# Fitting a helical minibinder to segregation and condensation protein B

How can a helix cover a greasy surface while suiting the charges around it? This site on segregation and condensation protein B from Bacillus mycoides mixes aliphatic and aromatic side chains with a glutamate, arginines and loops whose backbone can form hydrogen bonds.

Target sequence: MDRKEQKAIIEGLLFVAGDEGIYPEQIAKVLEVEVEEVLNSIEEMQKECEGSNRGLQIVQYAKVYRFATKKEHASYYQKLIDTPTAASLSQAALETLAIVAYRQPITRTEMEEIRGVKTDKALQTLVSHLLIKETGRAEGPGRPILYGTTKEFLDTFGLKTLDDLPPLSEENEQMNEADLFFGSLQELSK

Starting minibinder, 94 residues: SRRRRRRREVLFIMFQLLANMFIKRLQNSDDPEVTAESTSSDLLSILTDTLADEIGDPTLSFDSMDELIDYLENNEDFRYLYNLVKDAYDIITQ

Predicted starting complex, target first:
Amino acid sequence: MDRKEQKAIIEGLLFVAGDEGIYPEQIAKVLEVEVEEVLNSIEEMQKECEGSNRGLQIVQYAKVYRFATKKEHASYYQKLIDTPTAASLSQAALETLAIVAYRQPITRTEMEEIRGVKTDKALQTLVSHLLIKETGRAEGPGRPILYGTTKEFLDTFGLKTLDDLPPLSEENEQMNEADLFFGSLQELSK
Amino acid sequence: SRRRRRRREVLFIMFQLLANMFIKRLQNSDDPEVTAESTSSDLLSILTDTLADEIGDPTLSFDSMDELIDYLENNEDFRYLYNLVKDAYDIITQ
């Protein structure tokens, strides 16, 4: 297999791997070559992608390689794609998400009692965005579905665990909790 | 009343989640379009929309985060959100 064909196959593997990326050891296993040879090919491909006529680059995060767009083009892609998933949610969906986050495990009927309005569309949106999931069924008639938040919810809102959510409390405690909450985020961003 | 307190709690949580999301994006993003200015503008827009929906006034608007913060401080119905929003804005702008 010549070098040109090898780089073409690597390009395809990076495309298929998507945002999760692929370890160079996995590529080496597929191609039946040494990892060092894969790394050399990727380095050549990175240099070839630096040209102004290419929209993609190859980046490394957490030891995996993946395609990324060039930062100088970000404004064009933002026009095509909505802002982060949570920011694209309707007010009804955001309200419902807040309720699930603090009252989980919770049923649709319980959400509707708190909101005072029907929640079917908001739930559908939150499930499709992977922010909430079914976590079980409640006891009692009909055995209604219970909902809870997901790992994607935690990642989206910068939370390590659900315990990072401040408790619902008196107005004075809310003020204090907000200060502590944002302080923790500041430390994590170092 | 209990229903009124629940709505205030939900609104507070919505503001916390939204502020936290934009702060995380600002701190962790390599996107050059994600700046303190763009983050402040985005946060202003979505918090304004959230308040507009809460009071049923789609014409509610603010020209800056400072105007929103002043509104929260001087509106008895929303004053409990003042420190949250002010602290978030301080973090975003340094």

The binder meets the site mainly through helix 1, with a little help from helix 2. Every structure and binding effect described here is computed, and none is measured. Each trial makes substitutions in the best design so far and is compared with it.

## Trial 1: E9Q, V10I and F12K

Problem: What do E9Q, V10I and F12K, all in helix 1, do to the starting design?

Solution: The variant is predicted to bind more tightly, and all three substitutions carry forward. Q9 gives up the glutamate's salt bridge to target R103, keeps target L168 and adds target Y102. I10 stays against target I99 but leaves target E95, while K12 reaches target P166 where phenylalanine had no steady partner.

The binder shifts, bringing its R6 against target I114 and its L17 against target L97. Better packing may outweigh the lost salt bridge, though no single substitution can take the credit.

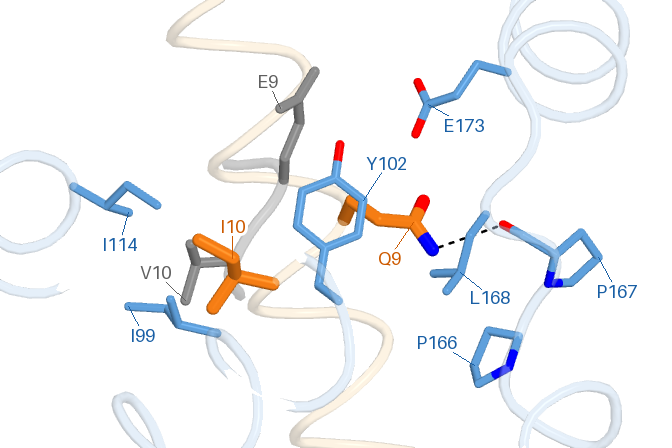
E9Q and V10I near target I99, Y102 and L168, with old side chains gray, new ones orange and target residues blue. Each close-up shows one of several predicted models, with close polar atoms joined by dashes; a bond that most other predictions lack is treated as absent in the text.

## Trial 2: N20R

Problem: How does N20R, a longer and positively charged side chain in helix 1, fare?

Solution: This design is predicted to bind more weakly. Like asparagine, arginine lies against target F157 and hydrogen bonds to its backbone, and it also reaches target G158 and L159. But the binder moves, and its Q9, K12 and L17 lose target Y102, P166 and L97, respectively. The local gain seems to cost packing elsewhere.

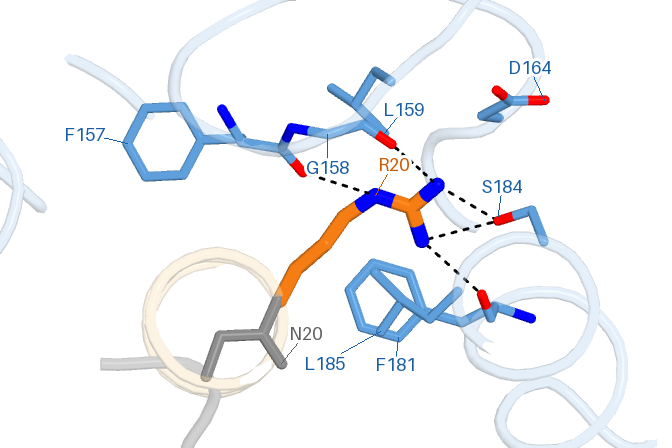
N20R beside target F157, G158 and L159.

## Trial 3: R7V and Q16N

Problem: What happens when R7V and Q16N shorten two helix 1 side chains?

Solution: The pair is predicted to bind far more weakly, with no reliable placement on the target. Valine cannot reproduce R7's salt bridge with target E95, and asparagine may fall short of target P166, where Q16 rests. Either change could be responsible.

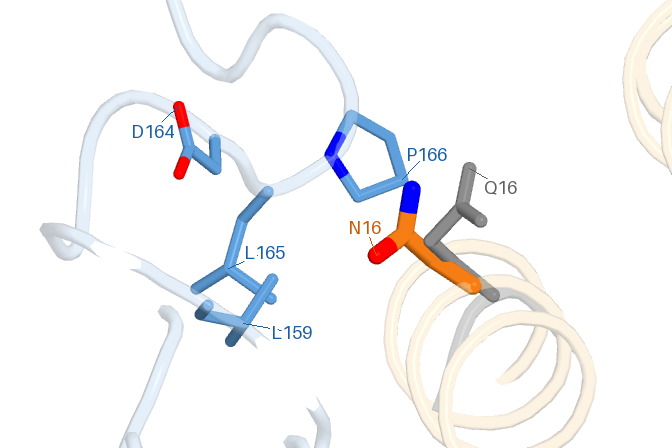
Q16N, overlaid on the earlier pose, near target L165 and P166.

## Trial 4: K12I, M14K and Y80N

Problem: What follows from K12I and M14K in helix 1, with Y80N in helix 4?

Solution: Predicted binding is about the same, and the substitutions are not kept. I12 still touches target P166, and position 80 has no steady contact either way. K14 lies against target L94 and E95 as methionine does, plausibly using its hydrocarbon stem. The pose shifts and binder R7 loses target E95, a loss the new lysine's charge might offset.

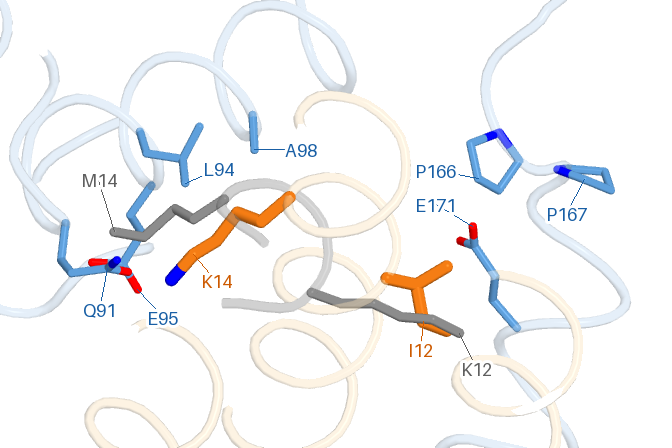
M14K and K12I with target L94, E95 and P166.

## Trial 5: R6K, R7A and M14F

Problem: How does helix 1 respond to R6K, R7A and M14F?

Solution: The result is predicted to bind far more weakly, and its position is uncertain. K6 keeps a positive charge where R6 sits near target R103, and alanine removes the charge that pairs with target E95. A rigid phenylalanine may also fit poorly where flexible M14 meets target L94 and E95.

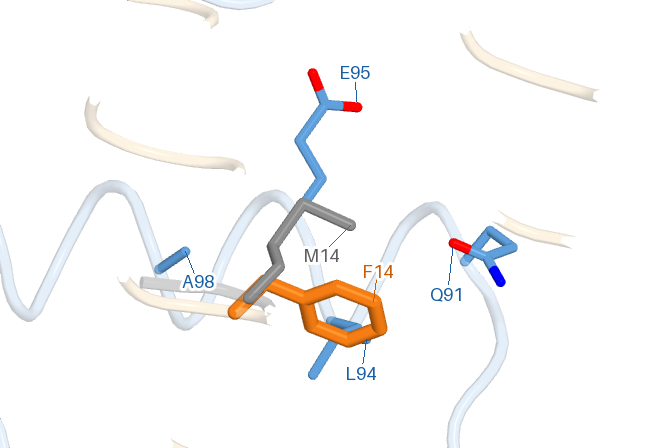
M14F, overlaid on the earlier pose, near target L94 and E95.

## Trial 6: R7Y, N20H and D49P

Problem: What comes of combining R7Y and N20H in helix 1 with D49P in helix 2?

Solution: Far weaker binding is predicted, and no dependable complex emerges. Tyrosine lacks R7's charge for target E95, and histidine may miss N20's hydrogen bond to the target F157 backbone. D49 only grazes target Q91, but proline could distort helix 2. These effects cannot be separated.

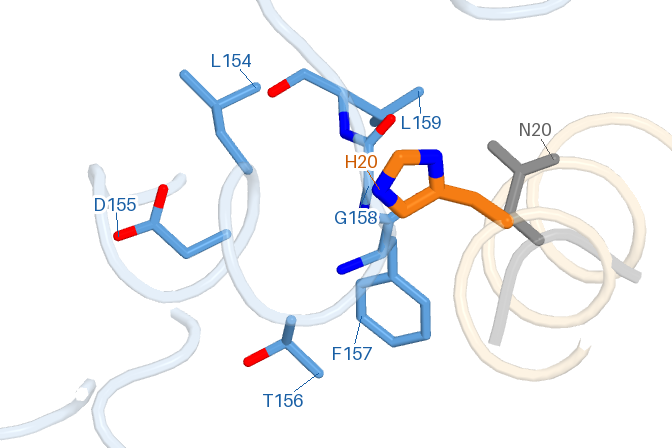
N20H, overlaid on the earlier pose, near target F157 and G158.

## Trial 7: K12V and Y80S

Problem: What is the effect of K12V in helix 1 together with Y80S in helix 4?

Solution: The variant is predicted to bind far more weakly. Valine loses the lysine's contact with target P166, while position 80 remains without a steady partner. As the binder shifts, its Q9 and L17 leave target Y102 and L97, and its N20 loses the hydrogen bond to target F157. Valine's short reach may contribute, as might an effect of serine on the binder's fold.

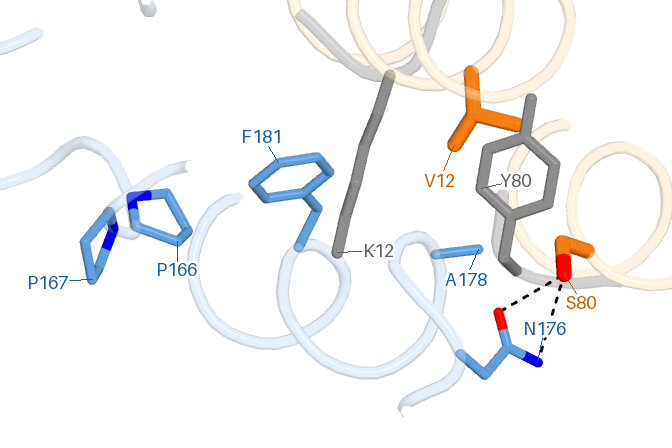
Y80S and K12V with target P166, P167 and F181.

## Trial 8: I10E and K24H

Problem: Where do the helix 1 substitutions I10E and K24H lead?

Solution: They give a design predicted to bind far more weakly, whose contacts cannot be trusted. Glutamate puts a charge where I10 meets the nonpolar target I99, which is probably costly. Histidine might also alter K24's hydrogen bond to the target D155 backbone.

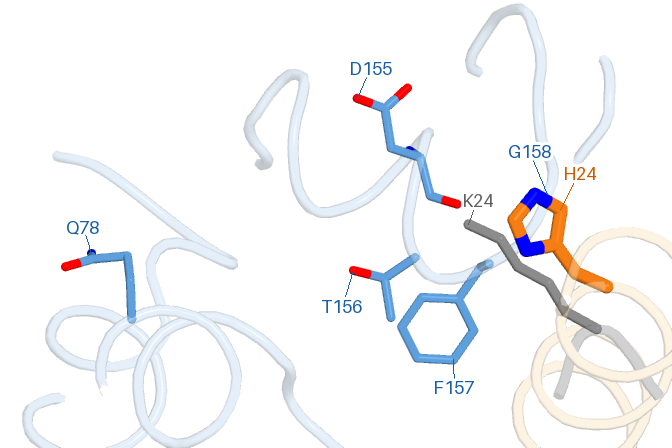
K24H beside target D155, T156 and G158.

## Trial 9: K12L and M14Y

Problem: How do K12L and M14Y in helix 1 affect the design?

Solution: It is predicted to bind far more weakly and finds no convincing pose. Leucine replaces the lysine on target P166, and tyrosine replaces the methionine on target L94 and E95. Both variants with a ring at position 14 fare badly, which suggests crowding, although neither isolates that change.

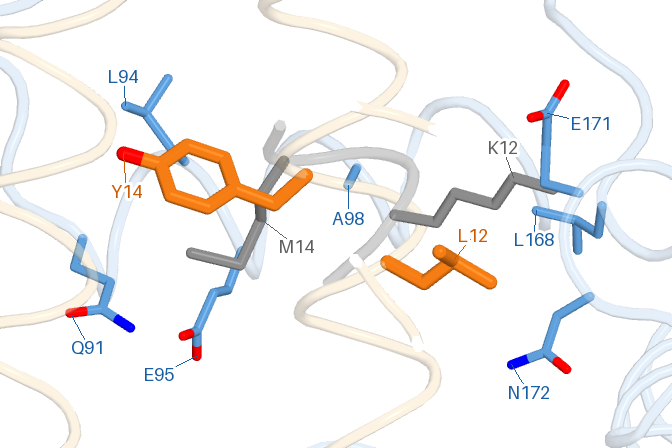
M14Y and K12L with target L94, E95 and L168.

## Trial 10: R6E

Problem: What does reversing a helix 1 charge with R6E do?

Solution: With R6E the design is predicted to bind more tightly, and it becomes the best design so far. R6 touches target I114 but holds its positive charge close to target R103. Glutamate keeps that packing, adds target Y102 and forms a salt bridge with target R103. Turning repulsion into attraction is the likely reason, and here the substitution acts alone.

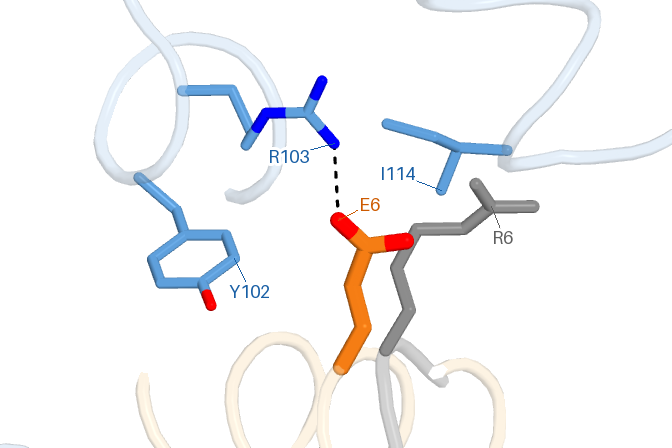
R6E beside target Y102, R103 and I114.

## Trial 11: R5N, E6W and N20F

Problem: What if helix 1 takes R5N along with the aromatic substitutions E6W and N20F?

Solution: This combination is predicted to bind far more weakly. N5 loses the arginine's contact with target E173. W6 leans on target R103 without a salt bridge and gives up target Y102 and I114. F20 trades the hydrogen bond to target F157 for packing on target L159, P166 and F181, and the binder repositions. The new packing apparently cannot replace the lost polar interactions.

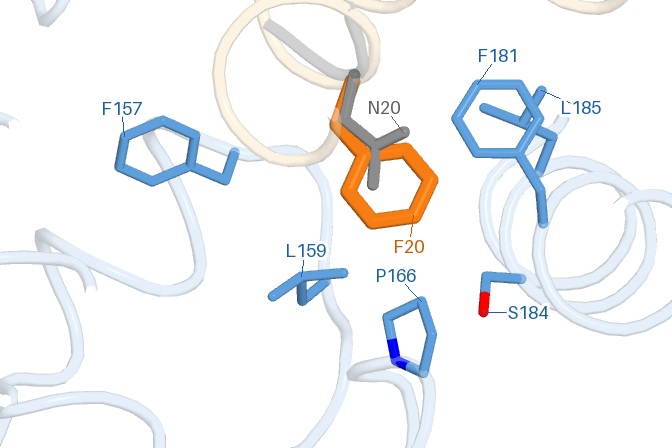
N20F near target L159, P166 and F181, with the old binder overlaid on the new pose.

## Trial 12: R7K, I10K and I13L

Problem: How do R7K, I10K and I13L, along one face of helix 1, play out?

Solution: The prediction is for far weaker binding, with the arrangement unresolved. K7 keeps the charge that suits target E95 but has less reach. K10 brings charge to the spot facing target I99, and L13 reshapes the side chain that fits target A98, Y102 and P166. Charge at position 10 is a suspect, as in trial 8.

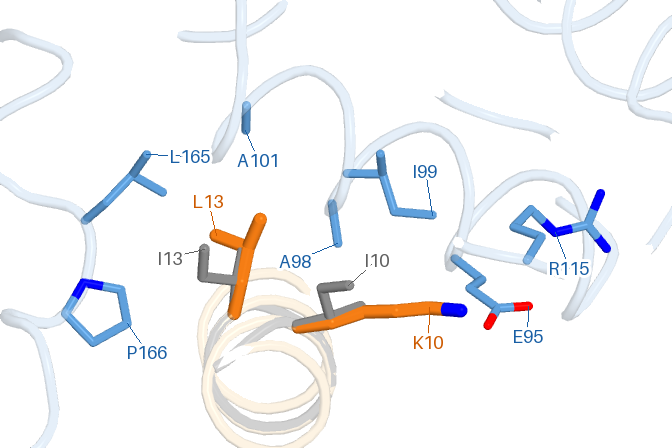
I13L and I10K, overlaid on the earlier pose, near target A98, I99 and P166.

## Trial 13: R8G and L17K

Problem: What results from R8G and L17K in helix 1?

Solution: The variant is predicted to bind far more weakly and cannot be placed reliably. L17 nestles among target L97, F153 and F157, where burying a lysine should be expensive. R8 has no lasting target contact, but glycine could loosen the helix.

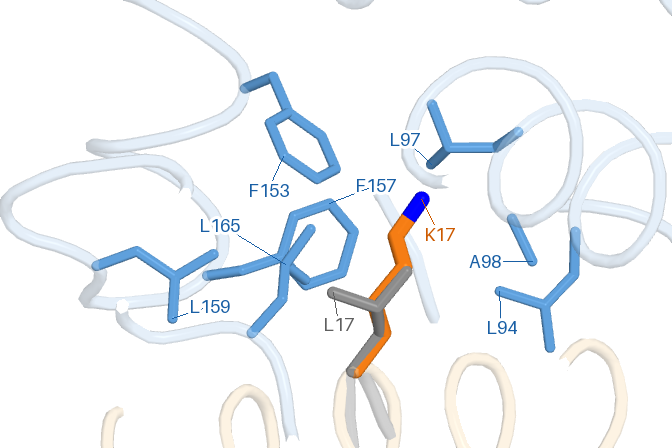
L17K, overlaid on the earlier pose, near target L97, F153 and F157.

## Trial 14: K12L and L17D

Problem: How does the helix 1 pair K12L and L17D perform?

Solution: It too is predicted to bind far more weakly, with no clear docking position. Aspartate is short and charged, a poor stand-in for leucine against target L97, F153 and F157. This patch appears to disfavor either charge, though replacing K12 at target P166 may also matter.

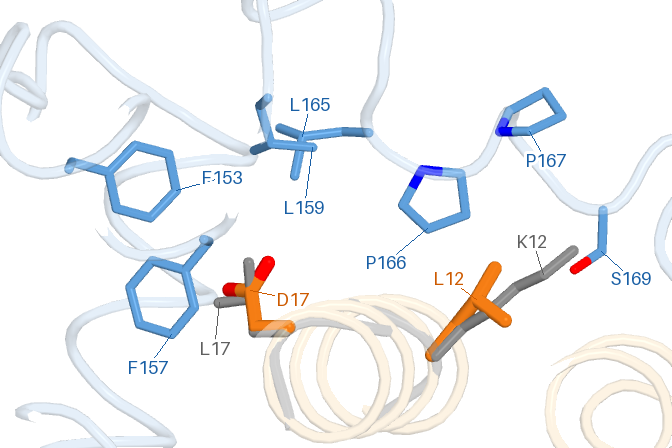
L17D and K12L, overlaid on the earlier pose, near target F153, F157 and P166.

## Trial 15: E76N

Problem: What happens when E76N removes a charge from a binder loop?

Solution: The design is predicted to bind about as tightly as before, so E76 stays. The pose shifts, but neither side chain steadily touches the target, which fits the unchanged outcome.

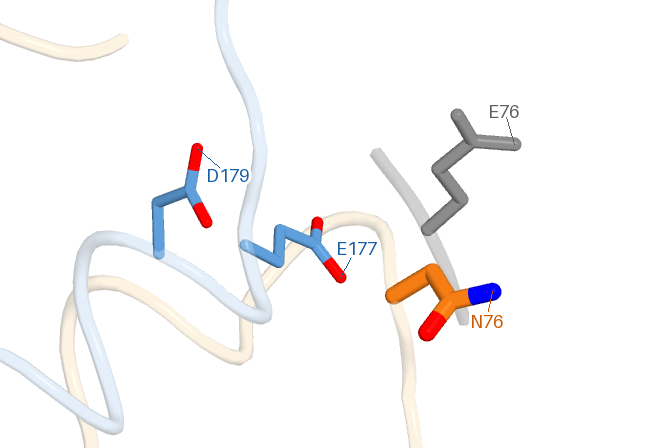
E76N with target E177 and D179.

## Trial 16: M21L and D53Y

Problem: What do M21L in helix 1 and D53Y in helix 2 do together?

Solution: The variant is predicted to bind more tightly, and both substitutions carry forward. Leucine keeps methionine's partners, target P84, A86, A87 and F157. Tyrosine rests on target Q91, which aspartate only brushes, and binder R5 gains target L168. The less flexible leucine, the broader tyrosine or both could explain the gain.

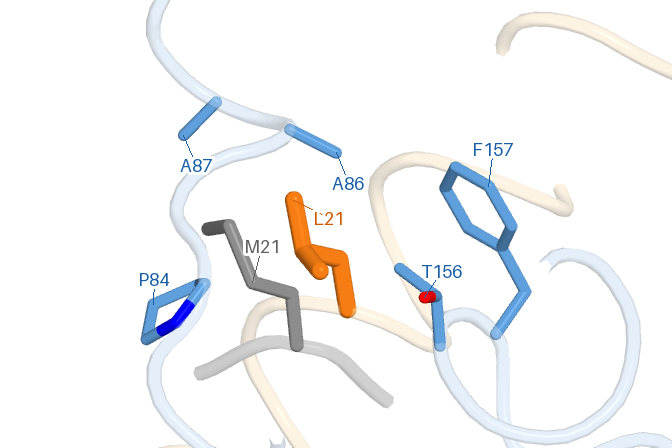
M21L among target P84, A86, A87 and F157.

## Trial 17: K12F, K24H and Q27L

Problem: How do K12F, K24H and Q27L in helix 1 compare with the best design so far?

Solution: Their design is predicted to bind more weakly. F12 loses the lysine's contact with target P166. H24 keeps the hydrogen bond to target D155 and adds target G158, while position 27 has no steady contact before or after.

The shifted binder gains some packing, but its R5 leaves target L168, and its Q9 loses target Y102 and a hydrogen bond to the target P166 backbone. Those losses may outweigh the gains.

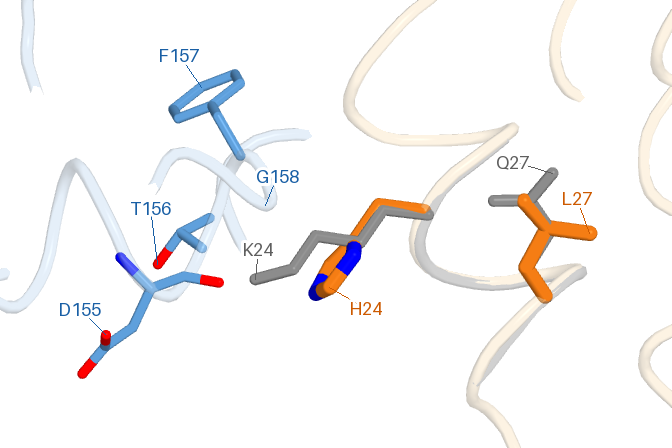
K24H and Q27L near target D155 and G158, with the old binder overlaid on the new pose.

## Trial 18: R7P

Problem: What does R7P, early in helix 1, do by itself?

Solution: The proline variant is predicted to bind more weakly. The salt bridge to target E95 disappears and the binder moves, separating its R5 from target L168 and breaking its Q9 hydrogen bond to target P166. Both the missing charge and proline's strain on a helix may contribute.

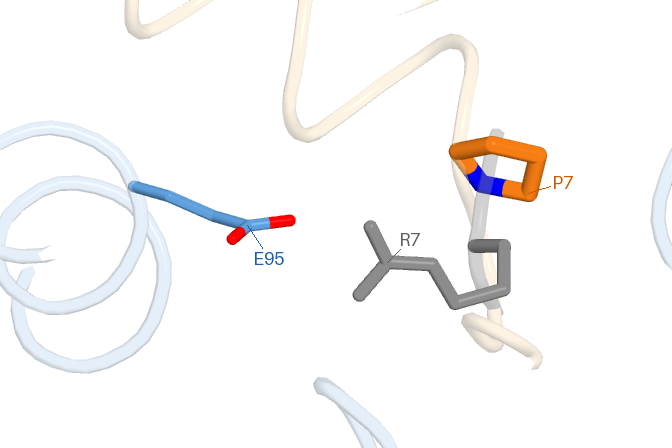
R7P beside target E95.

## What this target wants from a binder

The best design overall comes from trial 16. It carries R6E, E9Q, V10I, F12K, M21L and D53Y, and is predicted, with a confident interface, to bind far more tightly than the start.

Final sequence: SRRRRERRQILKIMFQLLANLFIKRLQNSDDPEVTAESTSSDLLSILTDTLAYEIGDPTLSFDSMDELIDYLENNEDFRYLYNLVKDAYDIITQ

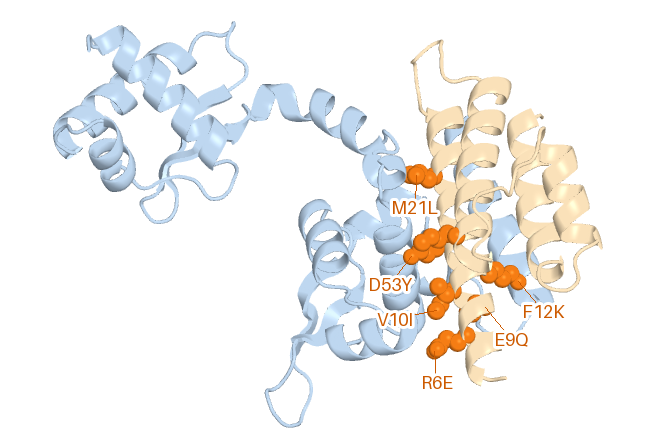
The final complex, with the target pale blue, the binder pale orange and side chains that differ from the start as orange spheres.

The predictions favor a nonpolar stripe along binder helix 1: I10 on target I99, I13 on target A98 and Y102, M14 and L18 on target L94, L17 on target L97, F153 and F157, and L21 on target P84, A86 and A87.

Around that stripe they favor complementary charges, with binder E6 facing target R103 and binder R7 facing target E95. The polar binder residues Q9, N20 and K24 hydrogen bond to the target backbone at P166, F157 and D155. Binder K12 and Q16 have the length to reach target P166, and T50 and Y53 in helix 2 engage target Q91.

Single substitutions argue against arginine at binder positions 6 and 20 and proline at 7. Combined substitutions suggest, less certainly, avoiding charge at 10 or 17 and aromatic rings at 14 or 20.